Human ISG15 is a ubiquitin-like protein induced by interferon. The site studied here was a face of β-sheet and its adjoining loops, where hydrophobic side chains lay among charged ones.

Target sequence: GWDLTVKMLAGNEFQVSLSSSMSVSELKAQITQKIGVHAFQQRLAVHPSGVALQDRVPLASQGLGPGSTVLLVVDKCDEPLSILVRNNKGRSSTYEVRLTQTVAHLKQQVSGLEGVQDDLFWLTFEGKPLEDQLPLGEYGLKPLSTVFMNLRLRGG

Starting minibinder sequence: SNLVRFAKSFAFNIKNKEDRKLYQKFLKKLAKGKYKDPDKIEKEAKKKFKDPTIIALVFFAIGMDLKDEDPKLSKKFYKKAFKWTQQ

The two are predicted to dock like this:
């Protein structure tokens, strides 16, 4: 496994340990465990090259190895934004959300407006089911993205 | 440019509220002009900020804004950001 140093610009240094894929996603997951910021909130640069960390490139291919240092700046990503949710009848309604809120919270907002219990539907974005416990930012929602409401059918 | 957005979203890395306001004003001014000279910007930032971590954050935000448009210049700004994290 690798130990990497994460240096925050306005905060502490800390170490993270990688034991699996040695990938950017593993690194970001370990940072989340340490300081509670989601992967989509993490902006990382590689020392000493000064290059932004590329998400789809293995860490070793970006010049990182055991004992390397990365620079972290937290992008809060908590400004309000509007998204659309299209119901099962094809009508869209606007919801004010934050990328840091959970899918479960959005489902409660949809349940309140549509009058459908939140366990009777699931949401999709770009063909992917949204998981209740994950924040909206995990799915890459942008202003005016359209999320789809799908009803669960008992007799179907 | 995304520099105005970064002025707001990165400012929460700064604990002192007055320094947050100065950081945001500094980046908004840069967003109105062309920020191409890291050494000139460094001189201006040193006049405005006593805390070197804020200067590092200025350079990080600029590097982030330029990473797709001008990767070579972006690298220069990220290297300055790292320099200022050393003090």
């Amino acid at each position: 496994g690798w130990d990497l140093t994460v240096k925050m610009l306005a905060g502490n240094e800390f170490q993270v340990s990688l034991s699996s894929s040695m990938s950017v996603s593993e690194l970001k997951a370990q940072i989340t465990q340490k300081i509670g910021v989601h992967a989509f909130q993490q902006r990382l640069a590689v020392h000493p090259s000064g290059v932004a960390l590329q998400d789809r490139v293995p860490l070793a291919s970006q010049g990182l190895g055991p004992g390397s240092t990365v620079l972290l700046v937290v992008d809060k990503c908590d400004e309000p934004l509007s998204i659309l949710v299209r119901n099962n009848k094809g009508r869209s309604s606007t919801y004010e959300v934050r990328l840091t809120q959970t899918v479960a919270h959005l489902k409660q907002q949809v349940s309140g407006l549509e009058g459908v219990q939140d366990d009777l539907f699931w949401l999709t974005f770009e063909g992917k089911p949204l998981e209740d416990q994950l924040p909206l930012g995990e799915y890459g929602l942008k202003p005016l993205s359209t999320v789809f409401m799908n009803l669960r059918l008992r007799g179907g | 440019s995304n520099l105005v957005r970064f002025a707001k979203s990165f400012a929460f890395n700064i604990k002192n509220k007055e320094d947050r306001k100065l950081y945001q004003k500094f980046l908004k001014k840069l967003a109105k002009g062309k920020y191409k000279d890291p050494d000139k910007i460094e001189k201006e930032a040193k006049k405005k900020f006593k805390d070197p971590t804020i200067i590092a954050l200025v350079f990080f935000a600029i590097g982030m804004d330029l990473k797709d448009e001008d990767p070579k210049l972006s690298k220069k700004f990220y290297k300055k950001a790292f320099k200022w994290t050393q003090q």

All structures and outcomes were computed rather than measured, so each verdict on binding is a prediction from a modeled interface score.

Binder helix 1 lay against target R43 and the stretch from V73 to E79. Helix 4 covered target L9, L71 and V73, while helix 5 reached target K7 and the H47–A52 loop. Each candidate carried substitutions in the working design, the best binder up to that point.

The first candidate combined F10I and M64D. Binder F10 had rested on target R43, V73 and D75, and binder M64 on the same arginine. The pair was superior by the score and became the working design. I10 lost touch with target R43, but D64 formed a salt bridge to it. Charge pairing may have helped, though neither substitution was tested alone.

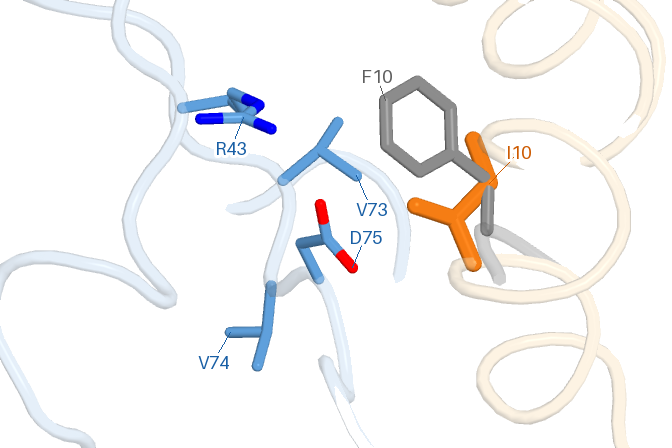
F10I near target R43, V73 and D75, with the old side chain gray, the new one orange and target residues blue. Dashes in these pictures mark polar contacts in a single prediction; the text follows the consensus of the predictions, so the two can differ.

Next came F12Q and F82V, replacing rings that had touched target V74 and K76, and target H47 and L71, respectively. The score was about level, and neither was kept. Q12 traded target V74 for a hydrogen bond to target D78, while V82 traded target L71 for P48. These exchanges may have balanced out.

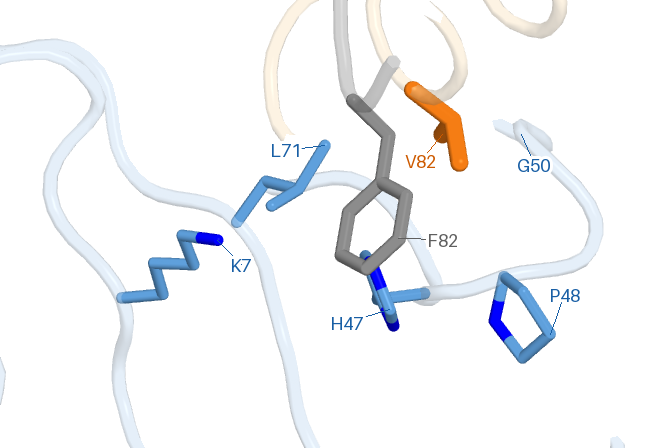
F82V beside target H47, P48 and L71.

R5M and F82L altered that same helix 5 ring and an arginine that had formed salt bridges with target D75 and E79. This candidate proved inferior by the score. M5 only grazed target E79, whereas L82 retained target H47 and L71 and added P48. The lost salt bridges were the likelier cost.

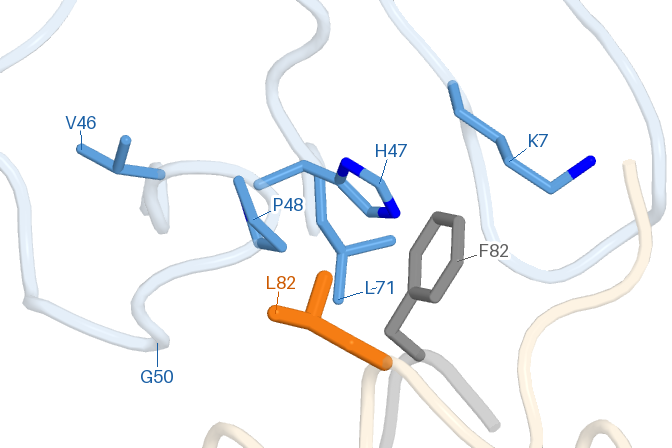
F82L among target H47, P48 and L71.

In helix 1, F6N and F12Y changed one ring lying on target R43 and D75 and another on target V74 and K76. By the score, the result was inferior. N6 scarcely reached target R43, and Y12 held only target K76, suggesting that thinner packing along this helix was responsible.

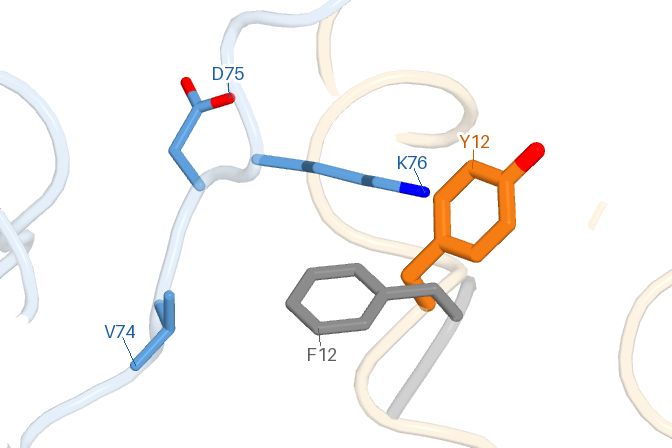
F12Y with target V74, D75 and K76.

K75R replaced a helix 5 lysine that had leaned on target G50 and V51. It was slightly superior by the score and was carried forward. Arginine kept the positive charge and touched the same two residues, so the contacts did not explain the small gain.

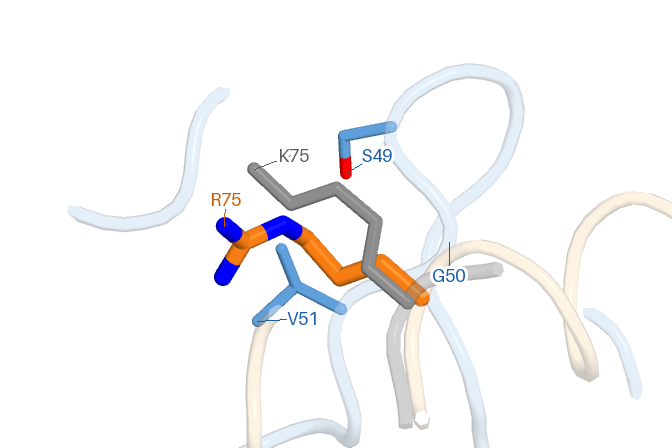
K75R alongside target S49, G50 and V51.

The next candidate joined I10F, F12S, T53H and Y78F. Binder I10 had contacted target V73 and D75, F12 target V74 and K76, T53 target A10, and Y78 target A45, G50 and A52. Together they were superior by the score, and all four entered the working design. The restored F10 regained target R43, and H53 lay against target L9 and A10, hydrogen bonding to the L9 backbone. F78 kept the tyrosine's partners, while S12 made little contact. The additions at positions 10 and 53 plausibly drove the gain, but the credit could not be divided.

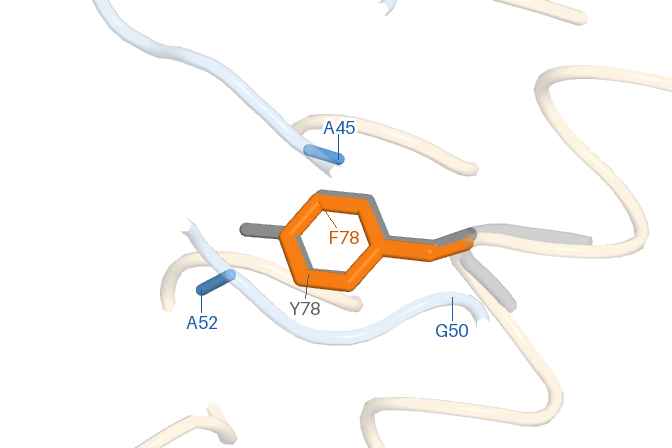
Y78F against target A45, G50 and A52.

Binder S74, which had only brushed target G50, was then changed by S74L. The score judged it inferior. Leucine reached target V51 and A52, but binder K67 lost target A52 and binder T85 lost target L9. The bulkier side chain may have won its contacts by displacing others.

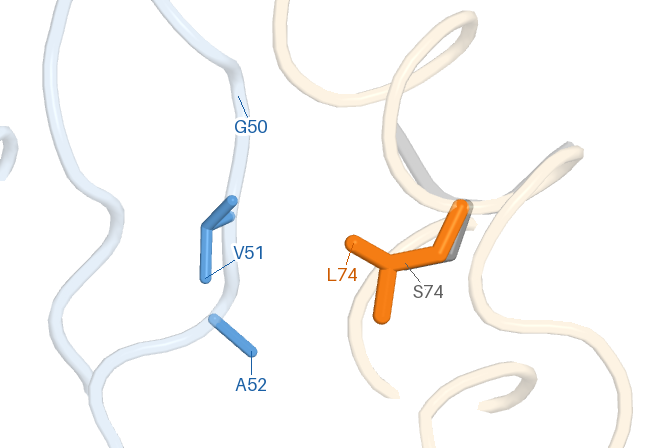
S74L near target G50, V51 and A52.

F60I and T85I both lay over the sheet, where F60 had spanned target R43, L44, L71 and V73, and T85 had met target K7, L9 and L71. This candidate was far inferior by the score. The model could not place the binder reliably, leaving no new contacts to interpret. Losing the broad central ring was a plausible cause, although T85I might have contributed.

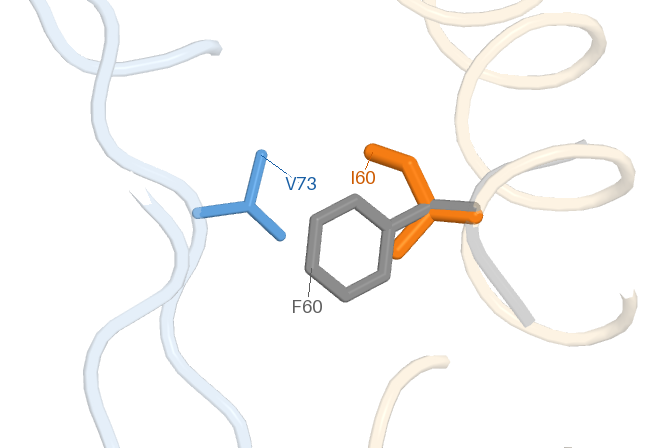
F60I near target V73, with the old binder laid onto the new pose.

T85A and Q86D changed that same threonine and its neighbor, a glutamine hydrogen bonded to target K7. The score hardly moved, and the working design stood. A85 largely withdrew from target K7, L9 and L71, while D86 made a salt bridge to the lysine, perhaps offsetting the lost packing.

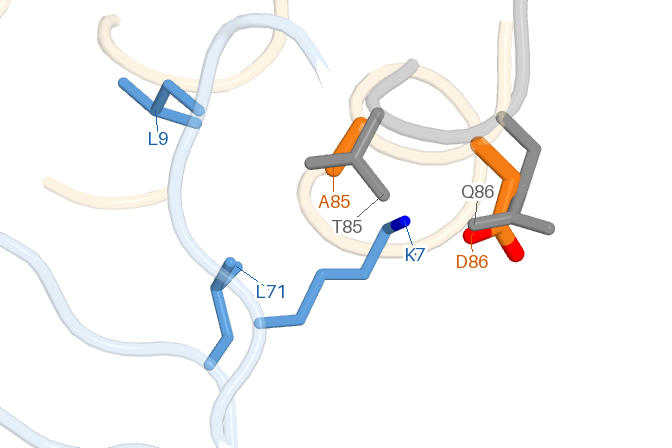
T85A and Q86D with target K7, L9 and L71.

R75Q removed the charge from the binder residue resting on target G50 and V51. It scored about the same and was not adopted. Glutamine preserved both contacts, so a positive charge appeared unnecessary for lying along this loop.

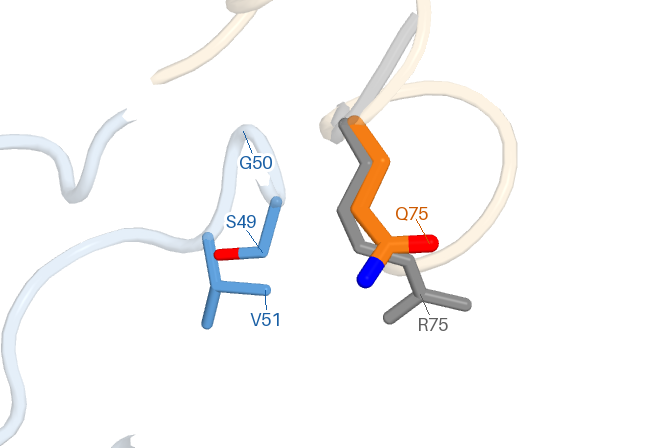
R75Q beside target S49, G50 and V51.

Another candidate carried H53K, D64M, T85N and Q86D. Binder H53 had engaged target L9 and A10, D64 target R43, T85 target K7, L9 and L71, and Q86 target K7. The set was neither superior nor inferior by the score and was left behind. K53 kept only target A10, and M64 touched target R43 without a salt bridge. In return, N85 hydrogen bonded to the backbone of target M8 and A10, and D86 paired with target K7. Gains in helix 5 may have compensated for losses in helix 4.

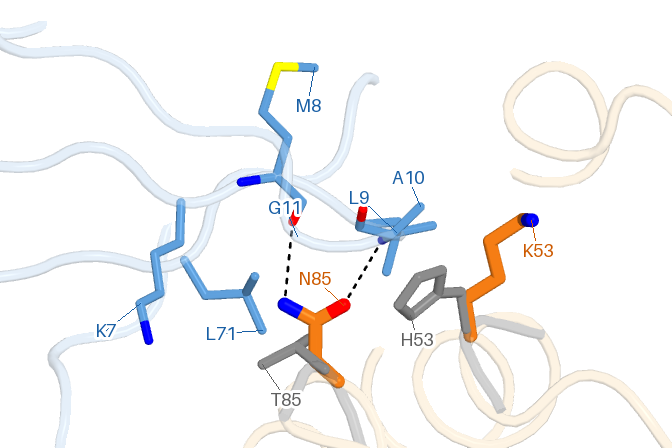
T85N and H53K around target K7, M8, L9 and A10.

N13V replaced an asparagine that had touched target V74 and hydrogen bonded to its backbone. This lone substitution was inferior by the score. Valine, whose side chain cannot form that bond, found no stable partner, which suggested that the amide's hold on the backbone mattered.

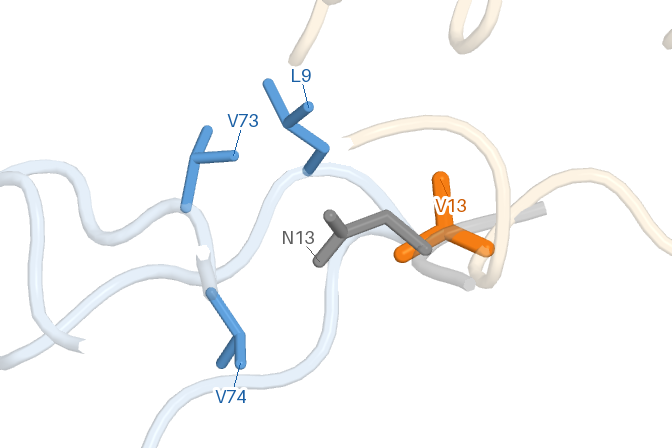
N13V near target L9, V73 and V74.

H53K then appeared with F82H. Binder H53 had held the backbone of target L9, and F82 had sat against target H47 and T69. The outcome was essentially a tie, so neither was retained. K53 still touched target L9 and A10 but lacked the backbone bond, while H82 hydrogen bonded to target H47. One polar contact may have stood in for another.

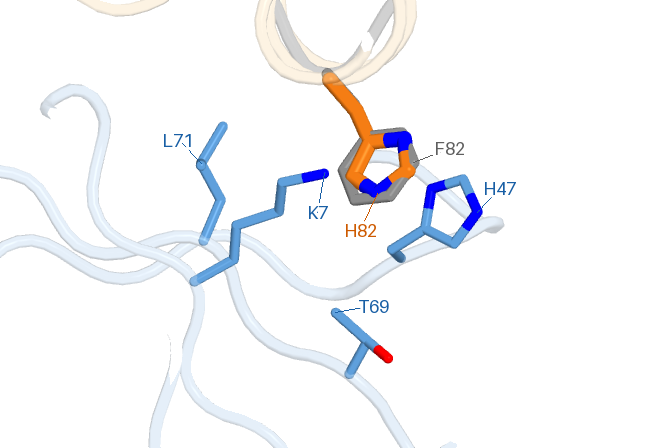
F82H among target H47, T69 and L71.

F6D put an acid in place of a ring that had lain on target R43. It left the score about unchanged and was not kept. D6 formed a salt bridge with that arginine but also sat near target D75, whose repulsion probably reduced the benefit. Unlike the earlier N6, it did replace the lost ring contact with another interaction.

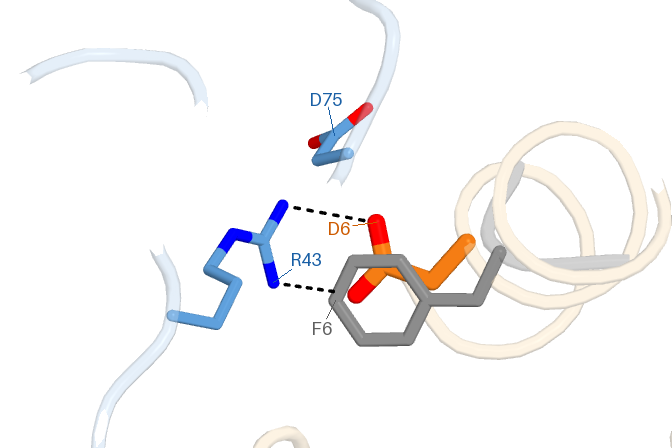
F6D with target R43 and D75.

The best design overall carried F12S, T53H, M64D, K75R and Y78F. It was far superior to the start by the score, and its interface was predicted with confidence.

Final sequence: SNLVRFAKSFASNIKNKEDRKLYQKFLKKLAKGKYKDPDKIEKEAKKKFKDPHIIALVFFAIGDDLKDEDPKLSRKFFKKAFKWTQQ

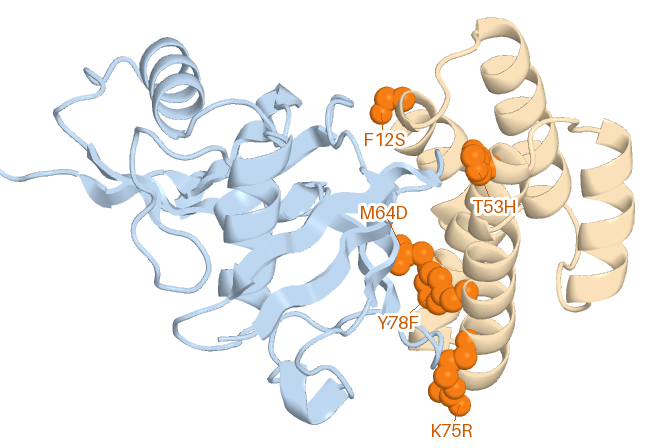
The final complex, with the target pale blue, the binder pale orange and side chains that differ from the start as orange spheres.

The predictions favored a binder that covered target L9, L71, V73 and the side of R43 with large hydrophobic residues, here F10, L57 and F60, while binder F78 lay on target A45, G50 and A52. Around this center, they favored side chains able to hydrogen bond to the target backbone, most clearly N13 and more tentatively H53. The preferred design also matched charges, pairing binder R5 with target D75 and E79, and binder D64 with target R43.

Binder positions 12, 75, 82 and 86 accepted varied side chains, and position 6 accepted either a ring or an acid facing target R43. For predicted binding, the changes to avoid were leucine at binder position 74 and valine at 13. Paired substitutions also warned, with less certainty about the cause, against removing the F60 ring or the R5 charge, or leaving position 6 without a partner.